Biochemist: The target is a tail assembly chaperone. Where does our antibody Fv sit on it?

Structural biologist: On a loop and the helices beside it. All structures and outcomes here are computed predictions about that interface, not measurements.

Biochemist: The target sequence is: MATTKKSETKKTNSELALEAHDREVKNAKQAKTSEMENMMGKTKEITLCKGTDKEYTVVLQFPGVGRAMEIEDIAANRYNNLALSIFMQECVKDVIVSPKISSVNYWNSHPGLDELTPQVVNFLNKGLAGQL

The starting antibody is: VH: QVQLVQSGAEVKKPGASVKVSCKASGYTFIFYAINWVRQAPGQGLEWMGWINPHFGKTNYAQKVQGRVTMTADTSTSTAYMDLRSLRSDDTAVYYCARPDETYSGEVKVVWGQGTTVTVSS VL: DIVMTQTPLSLSVTPGQPASISCKSSQSLLDSDGDTGLYWYLQKPGQPPQLLIYKASNRASGVPDRFSGSGSGTDFTLKISRVEAEDVGIYYCMQDLQLPPTFGQGTKVEIK

A model of the two together, with the target as the first chain:
């Protein structure tokens, strides 16, 4: 005997058990449908200095949520402004994957750092939001 | 030159909401936090919170926590302050400000012109 | 919260005479880097605040040298060596050592 009638006043033990089971099933379905494609390892290609003789391509790779949050935490100064040198020094390690760049000194001889930096910020934010 | 230009004056009734805009120009918007400060008539200055556009992080003053939302639109270089459930004591001039410190330790702060919000029955 | 207390709250000055404003904080404003998180602003009538002094004693860019800040720990002073008509307005001290940033009540400076 199962009662599906819901009441806000008084419920039998069988009704409470059925409601608990239904809640567990609903939660399991929601957990499965809330899962998204893994963002870690997703890439984006950025063309810098487009239309000039200095044009080149950079490939970004999402380093995972934990690493992205770590980068955001350490790249803020006391006014909560972006600490540009720290941000890009971390990003060349495992976010900017092509060309292979060992330090921000790469941009002493390549243009487009000012064009690139905002796009790296946006890429990390999209990865954190599950939207890559 | 660095400039912050705010939206125009607002007259609201108690219980309504107001959204003040702060459009930035002359610098890379996403690199710098925007602070919001208000001043009631004949009163001193009161900090309301900040937003950093690069990461979308916020910090709100306790007095307005739960009633304020600060946002930033990087495509238009515009910060917003949305204050809900307005009360008469929310009547004030609202300012946005961009603090900055150079590598040599020099501090500069750019202020918007202010937005008057009047809350009256 | 750090309380900032200004004295006097109002000051009427003959042009060309000095003025002095005191600001006291409820706790030390010295940070771990050795900087002092104390700032002075001037708000001229009908205008937003403008920074005069940062880190207790440093003049902001474009601020005339008749303005000077001094003090350390919890006791701070803004001095105007010779008050000019353009110096009329309300002066605020502010601390930015810890959140929330807090302001003094303001000192209104008028020309006598």
């Amino acid at each position: 005997m199962a009662t599906t009638k819901k009441s806000e006043t008084k419920k039998t033990n069988s009704e409470l058990a059925l409601e608990a089971h239904d809640r567990e099933v609903k939660n399991a379905k929601q957990a499965k449908t809330s899962e998204m494609e893994n963002m870690m390892g997703k890439t984006k290609e950025i063309t810098l200095c487009k239309g000039t003789d200095k044009e080149y391509t950079v490939v970004l790779q999402f380093p995972g949520v934990g690493r992205a949050m770590e980068i955001e935490d350490i790249a803020a100064n006391r006014y909560n402004n972006l600490a540009l040198s720290i941000f890009m020094q971390e990003c060349v390690k495992d976010v900017i994957v092509s060309p292979k760049i060992s330090s921000v000194n790469y941009w002493n001889s390549h243009p487009g750092l000012d064009e690139l930096t905002p796009q790296v910020v946006n890429f990390l934010n999209k990865g954190l939001a599950g939207q890559l | 030159q660095v400039q912050l230009v705010q939206s125009g004056a607002e007259v609201k009734k108690p219980g309504a909401s107001v959204k003040v805009s702060c459009k930035a120009s002359g610098y890379t918007f996403i690199f710098y936090a925007i602070n919001w400060v208000r001043q009631a008539p004949g009163q001193g200055l009161e900090w309301m919170g900040w937003i950093n556009p690069h990461f979308g992080k916020t910090n709100y003053a306790q007095k307005v926590q739960g009633r304020v939302t600060m946002t930033a639109d990087t495509s238009t270089s515009t910060a917003y302050m949305d204050l809900r459930s307005l009360r008469s004591d929310d009547t004030a001039v609202y300012y946005c400000a961009r603090p900055d410190e150079t590598y040599s330790g020099e501090v500069k702060v750019v202020w918007g012109q202010g937005t008057t919000v009047t809350v009256s029955s | 919260d750090i309380v900032m207390t200004q004295t006097p709250l109002s000051l009427s000055v003959t042009p060309g005479q000095p003025a002095s404003i005191s600001c006291k904080s409820s706790q030390s404003l010295l940070d771990s880097d050795g900087d002092t998180g104390l700032y002075w602003y001037l708000q001229k009538p009908g205008q937003p605040p403008q920074l005069l002094i940062y880190k207790a004693s440093n003049r902001a860019s474009g601020v005339p040298d008749r303005f000077s800040g001094s003090g350390s720990g919890t006791d701070f002073t803004l001095k105007i060596s010779r008050v000019e008509a353009e110096d009329v307005g309300i002066y605020y001290c502010m601390q930015d050592l810890q959140l929330p940033p807090t302001f003094g009540q303001g000192t209104k400076v008028e020309i006598k």

Numbering runs sequentially along each chain, and residues without a chain label are the target's.

The first step is heavy-chain Asn52Arg/His54Ser/Pro99Ile. The asparagine grazes Asn80, the histidine contacts Asn80, Asn81, Leu82 and Asn125, and the proline meets Tyr79 and Asn81. Would you expect this to help engagement?

Structural biologist: Yes, it should help, and this becomes the incumbent. The arginine forms a salt bridge with Asp73 and hydrogen-bonds to Glu72's backbone, the serine bonds to Glu72, and the isoleucine keeps proline's contacts. Pairing with that acidic patch probably contributes.

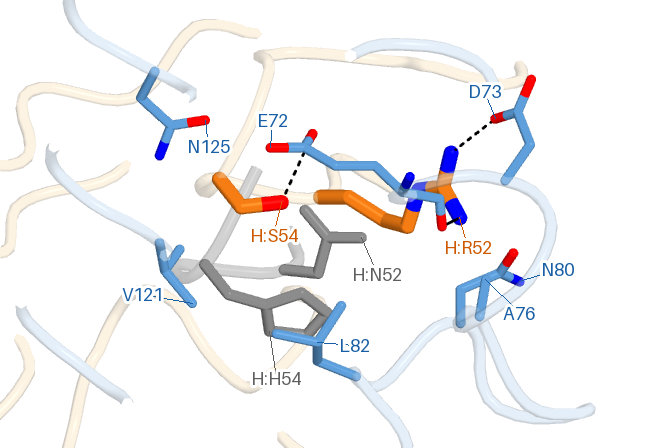
Heavy-chain Asn52Arg/His54Ser near Glu72, Asp73 and Asn80, with old side chains gray, new ones orange and target residues blue. Dashes in these pictures mark polar contacts in a single prediction; the discussion ignores those that don't recur across predictions.

Biochemist: Characterise heavy-chain Tyr32Ser/Arg52Phe with light-chain Asp35Glu. The tyrosine rests on Asn81, the arginine pairs with Asp73, and the aspartate with Arg78.

Structural biologist: Very unfavourable: predicted binding suffers greatly. No reliable pose emerges, so blaming the lost positive charge is conjecture.

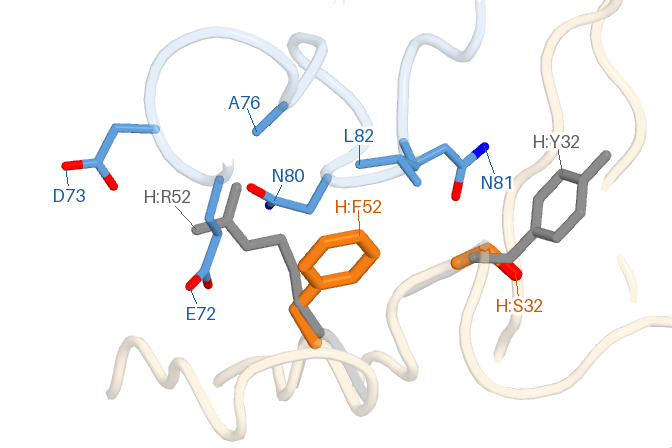
Heavy-chain Tyr32Ser/Arg52Phe near Asp73 and Asn81.

Biochemist: What does heavy-chain Ser54Thr/Glu101Thr do to affinity? The serine hydrogen-bonds to Glu72 and Asn125, the glutamate to Tyr79.

Structural biologist: It is predicted to reduce it. The Glu72 bond and Tyr79 packing survive, but the bonds to Asn125 and Tyr79 go, which may explain the decline.

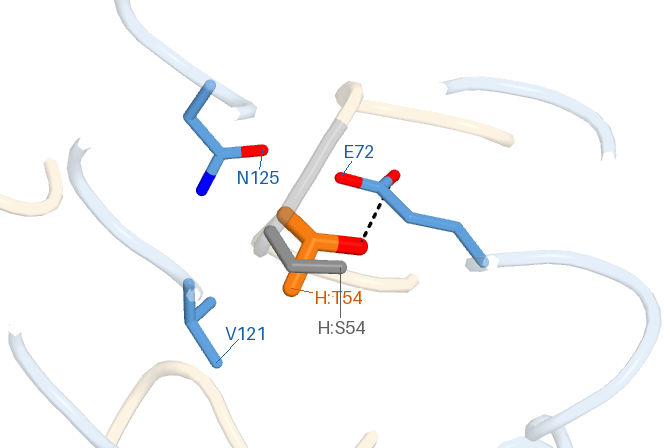
Heavy-chain Ser54Thr near Glu72 and Asn125.

Biochemist: Should heavy-chain Ser54Gln/Ile99Asn with light-chain Asp96Leu help? The serine bonds to Glu72, while the isoleucine lies against Tyr79 and the aspartate just brushes it.

Structural biologist: No, it should hinder engagement severely. The pose shifts and the Glu72 bond disappears, although the asparagine and leucine both touch Tyr79. Glutamine may be too long to replace serine.

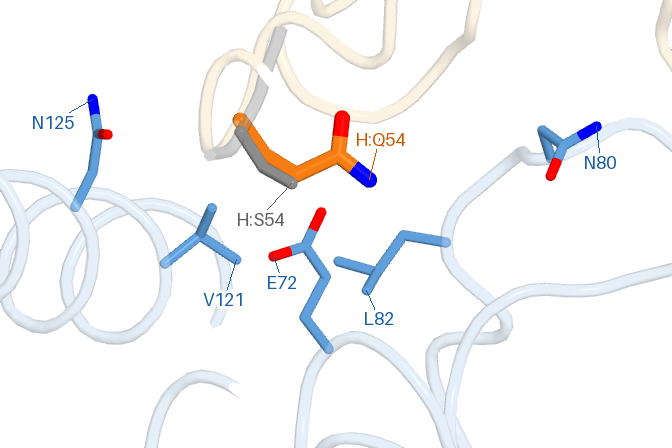
Heavy-chain Ser54Gln near Glu72 and Asn125.

Biochemist: Characterise heavy-chain Ala33Glu/Trp50Asn/Arg52Lys. All three existing residues sit against Asn80.

Structural biologist: Strongly unfavourable for predicted binding, with no trustworthy pose to inspect. Changing size and charge around Asn80 plausibly spoils the loop's fit.

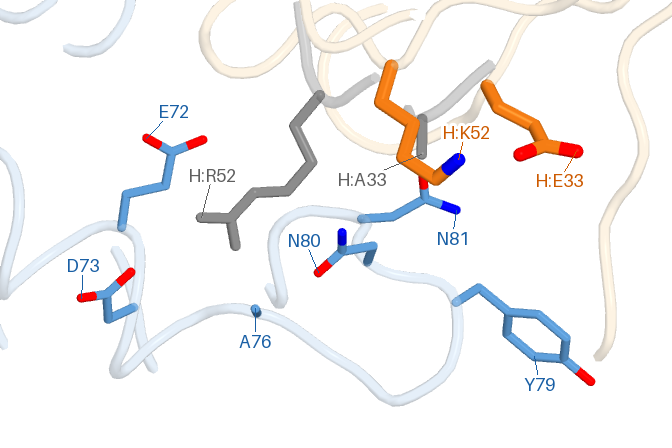
Heavy-chain Ala33Glu/Arg52Lys near Asp73, Asn80 and Asn81.

Biochemist: How does heavy-chain Phe31Tyr/Arg52Lys/Ile99Val affect affinity? The phenylalanine touches Leu82, Leu84, Thr117, Pro118 and Val121, the arginine pairs with Asp73, and the isoleucine meets Tyr79.

Structural biologist: Modelled affinity falls. Lysine pairs with Glu72 instead of Asp73, tyrosine loses Val121, and valine keeps isoleucine's contacts. Heavy-chain Glu101 also loses its Tyr79 bond. Charge alone may not replace arginine's reach and hydrogen bonding.

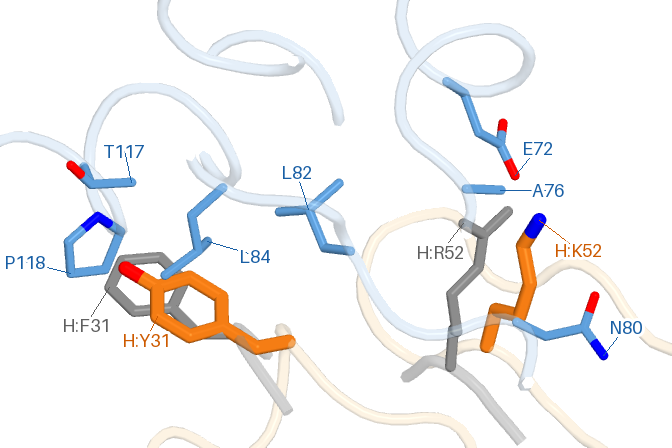
Heavy-chain Phe31Tyr/Arg52Lys near Glu72, Leu84 and Pro118.

Biochemist: Would heavy-chain Arg52Lys/Lys57Asn/Glu101Val help? Both existing basic residues pair with Asp73, and the glutamate bonds to Tyr79.

Structural biologist: No, engagement should suffer badly. The pose is too uncertain to read, but altering both partners of Asp73 is a plausible cause.

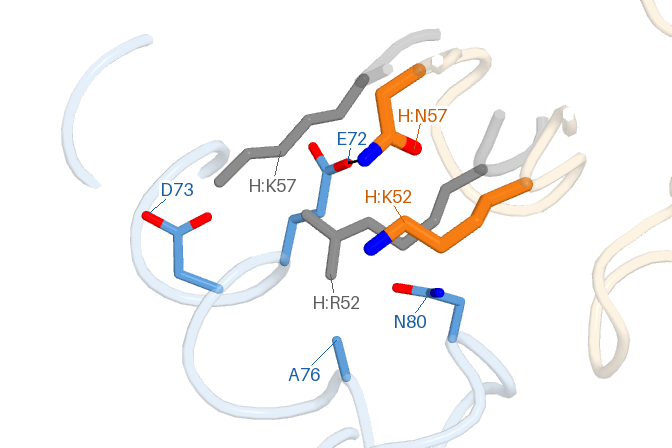
Heavy-chain Arg52Lys/Lys57Asn near Glu72 and Asp73.

Biochemist: Characterise heavy-chain Pro53Thr with light-chain Gly37Gln. The proline skims Asn125, and the glycine has no lasting contact.

Structural biologist: Favourable: predicted binding improves, and both substitutions carry forward. The threonine makes no stable contact, but the glutamine lies along Arg78 and hydrogen-bonds to it. Light-chain Asp96 gains a backbone bond to Arg78, and heavy-chain Arg52 bonds to Asn80. These gains apparently outweigh losing light-chain Asp31's salt bridge to Arg78 and light-chain Tyr39's bond to Tyr79.

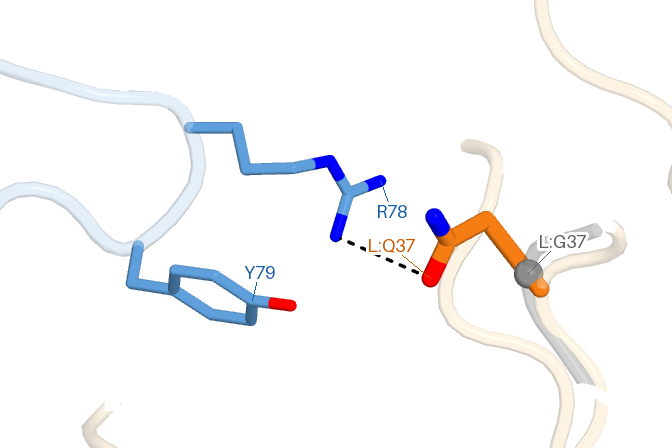
Light-chain Gly37Gln near Arg78 and Tyr79.

Biochemist: What does heavy-chain Thr28Ser/Phe31Met/Ser54Val do to affinity? The threonine grazes Pro118, the phenylalanine covers Leu84, Thr117, Pro118 and Val121, and the serine bonds to Glu72.

Structural biologist: It sharply reduces predicted affinity. The new serine has no persistent contact, methionine packs only against Leu84, and valine touches Val121 but lacks a hydroxyl for Glu72. Losing both ring and hydroxyl probably matters.

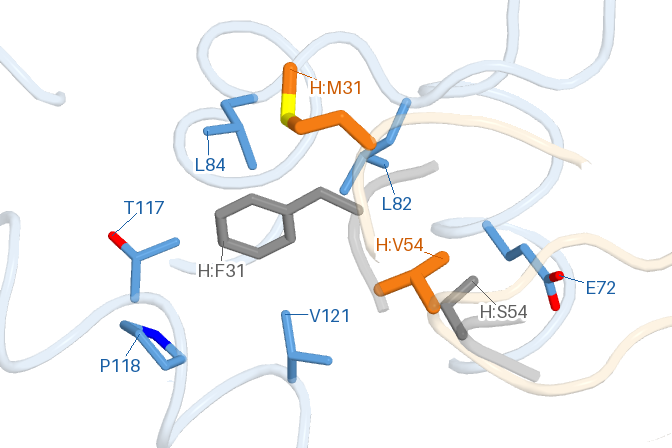
Heavy-chain Phe31Met/Ser54Val near Glu72, Leu84 and Val121.

Biochemist: Would you expect heavy-chain Arg52Ala/Lys57Tyr to help? Both residues currently form salt bridges with Asp73.

Structural biologist: No, it should hinder engagement. Alanine scarcely reaches Asn80, and heavy-chain Phe55 trades Leu124 and Leu128 for Leu82. The tyrosine bonds to Glu72, seemingly too little compensation for the lost salt bridges.

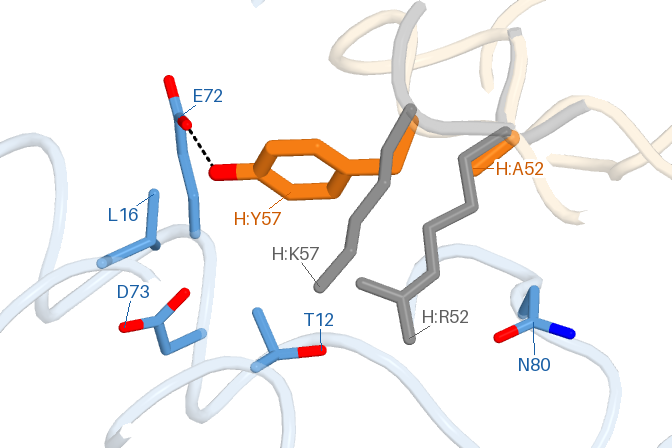
Heavy-chain Arg52Ala/Lys57Tyr near Glu72 and Asp73, with the old binder laid onto the new pose.

Biochemist: Characterise heavy-chain Phe31Tyr with light-chain Leu30Val/Leu99Asn. The phenylalanine spans Leu84, Thr117, Pro118 and Val121, while neither leucine consistently touches the target.

Structural biologist: Favourable: computed binding improves, making this the incumbent. Tyrosine keeps the backbone bond with Leu82 but packs only against Leu84 and Thr117, and the light-chain replacements make no steady contacts. The contacts don't explain the gain, and no single substitution can take credit.

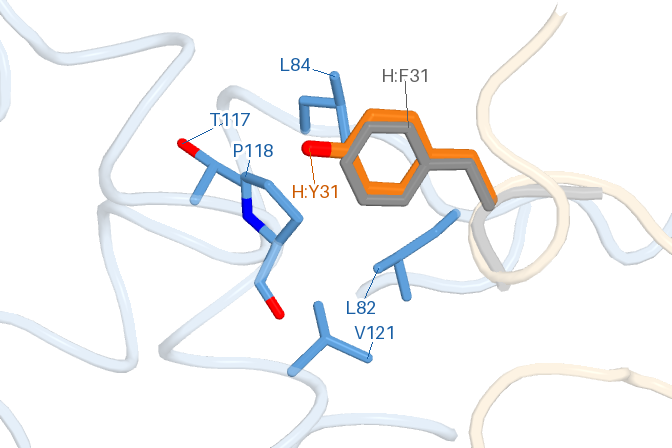
Heavy-chain Phe31Tyr near Leu82, Leu84 and Thr117.

Biochemist: What happens to affinity with heavy-chain Ile30Trp/Phe55Asn/Asp100His? The isoleucine touches Pro118 and Val121, the phenylalanine lies against Glu72, Val121, Leu124, Asn125 and Leu128, and the aspartate brushes Asn81.

Structural biologist: Expected affinity drops steeply. The pose moves, tryptophan adds Leu82 and Leu84, and histidine stays peripheral. Asparagine holds only Glu72, so abandoning the hydrophobic helix surface is a likely cost.

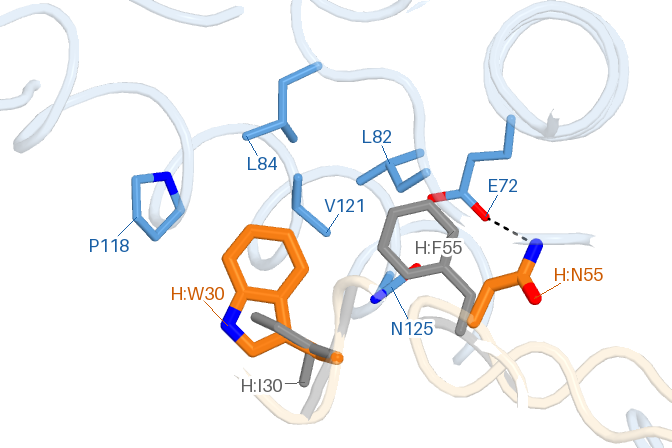
Heavy-chain Ile30Trp/Phe55Asn near Glu72, Pro118 and Val121, with the old binder laid onto the new pose.

Biochemist: Should heavy-chain Arg52Tyr/Asp100Ser help? The arginine pairs with Asp73 and bonds to Asn80, while the aspartate hardly reaches Asn81.

Structural biologist: No, engagement should weaken. In a shifted pose, tyrosine bonds to Glu72's backbone and serine remains marginal. The arginine's salt bridge is gone, as is light-chain Asp96's with Arg78, which suggests poorer charge pairing is responsible.

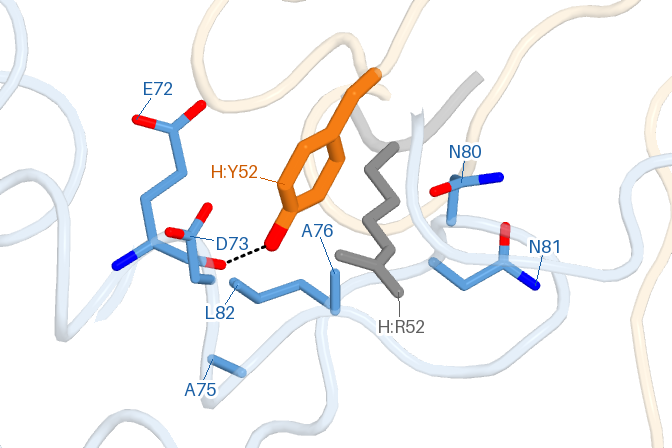
Heavy-chain Arg52Tyr near Glu72, Asp73 and Asn80.

Biochemist: Characterise heavy-chain Tyr31Phe/Phe55Met. The tyrosine rests on Leu84 and Thr117, the phenylalanine on Glu72 and the helix bearing Leu124 and Leu128.

Structural biologist: Neutral: predicted binding is about the same, so the incumbent stays. The restored phenylalanine adds Pro118, and methionine retains Glu72, Leu124 and Leu128. A flexible hydrophobic side chain can apparently stand in for the ring there.

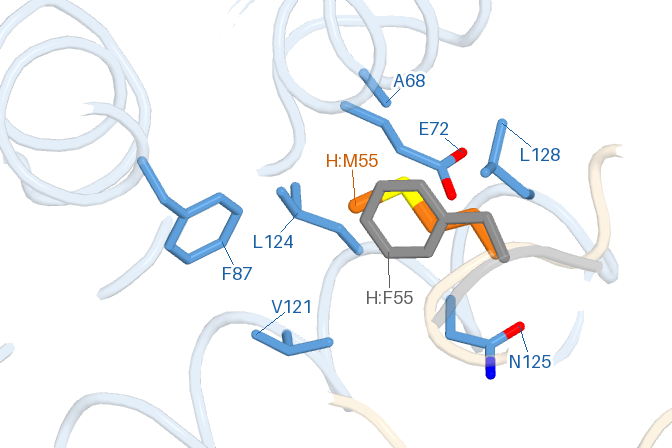
Heavy-chain Phe55Met near Glu72, Leu124 and Leu128.

Biochemist: What does heavy-chain Ile30Val/Tyr31Phe/Tyr32Leu do to affinity? The isoleucine touches Pro118 and Val121, the first tyrosine Leu84 and Thr117, and the second Asn81.

Structural biologist: It should reduce it. Valine loses Pro118, although phenylalanine adds packing there and on Leu82, and leucine keeps Asn81. The smaller side chains may fit less snugly, but the contacts give no clear explanation.

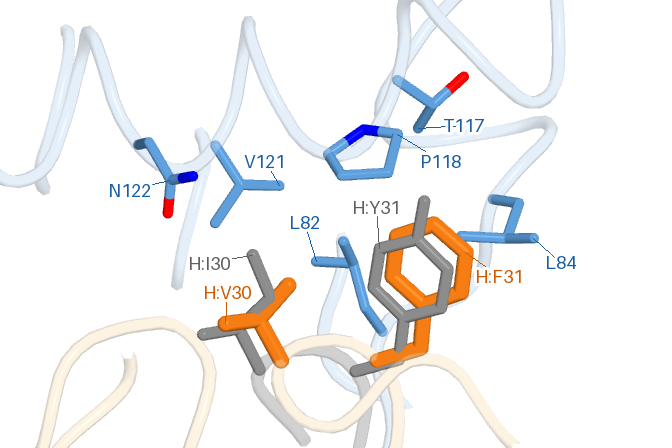
Heavy-chain Ile30Val/Tyr31Phe near Leu84, Pro118 and Val121.

Biochemist: Would heavy-chain Tyr32Asn/Phe55Tyr help? The tyrosine leans on Asn81, and the phenylalanine on Glu72, Val121, Leu124, Asn125 and Leu128.

Structural biologist: No, it should hinder engagement greatly. Asparagine bonds to Asn81 and the new tyrosine to Asp73, but that ring leaves Val121, Leu124 and Asn125, and heavy-chain Ile30 loses Pro118. The added hydrogen bonds probably cannot repay the lost packing.

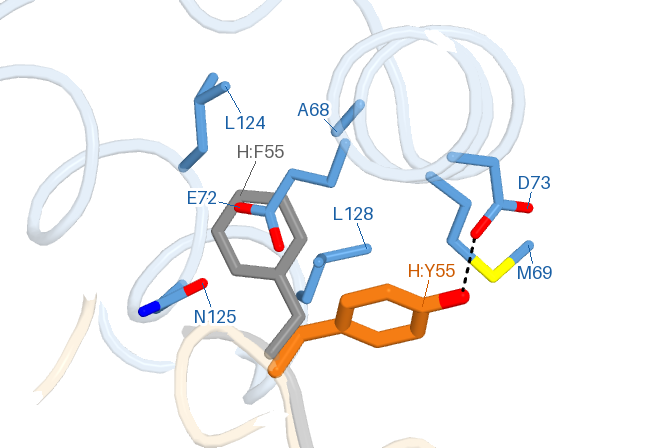
Heavy-chain Phe55Tyr near Asp73, Leu124 and Leu128.

Biochemist: Which design is best overall?

Structural biologist: The one carrying heavy-chain Phe31Tyr/Asn52Arg/Pro53Thr/His54Ser/Pro99Ile and light-chain Leu30Val/Gly37Gln/Leu99Asn. It is predicted to bind far better than the start, with a confidently modelled interface.

Its sequence is: VH: QVQLVQSGAEVKKPGASVKVSCKASGYTFIYYAINWVRQAPGQGLEWMGWIRTSFGKTNYAQKVQGRVTMTADTSTSTAYMDLRSLRSDDTAVYYCARIDETYSGEVKVVWGQGTTVTVSS VL: DIVMTQTPLSLSVTPGQPASISCKSSQSLVDSDGDTQLYWYLQKPGQPPQLLIYKASNRASGVPDRFSGSGSGTDFTLKISRVEAEDVGIYYCMQDLQNPPTFGQGTKVEIK

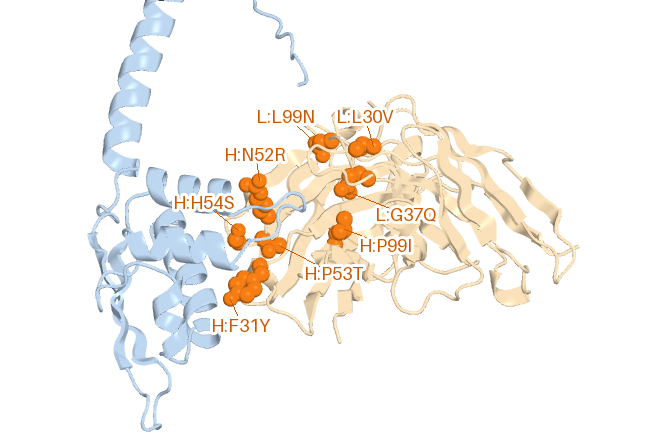
The final complex, with the target pale blue, the binder pale orange and side chains that differ from the start as orange spheres.

Biochemist: What does this target want from a binder?

Structural biologist: At the acidic patch, the predictions favour heavy-chain Arg52 and Lys57 pairing with Asp73, and small heavy-chain Ser54 bonding to Glu72. Nearby, they favour hydrophobic packing: phenylalanine, or perhaps methionine, at heavy-chain 55 against Leu124 and Leu128, heavy-chain Ile30 against Pro118 and Val121, and an aromatic ring at heavy-chain 31 against Leu84.

Along the loop, they favour heavy-chain Tyr32, Ala33 and Trp50 around Asn80 and Asn81, heavy-chain Ile99 and Glu101 at Tyr79, and polar light-chain Gln37 with acidic light-chain Asp96 at Arg78.

Because substitutions came in groups, these individual preferences are inferences. The predictions argue against replacing heavy-chain Arg52, even with lysine, enlarging heavy-chain Ser54, or trading hydrophobic packing at heavy-chain 55 for a polar group.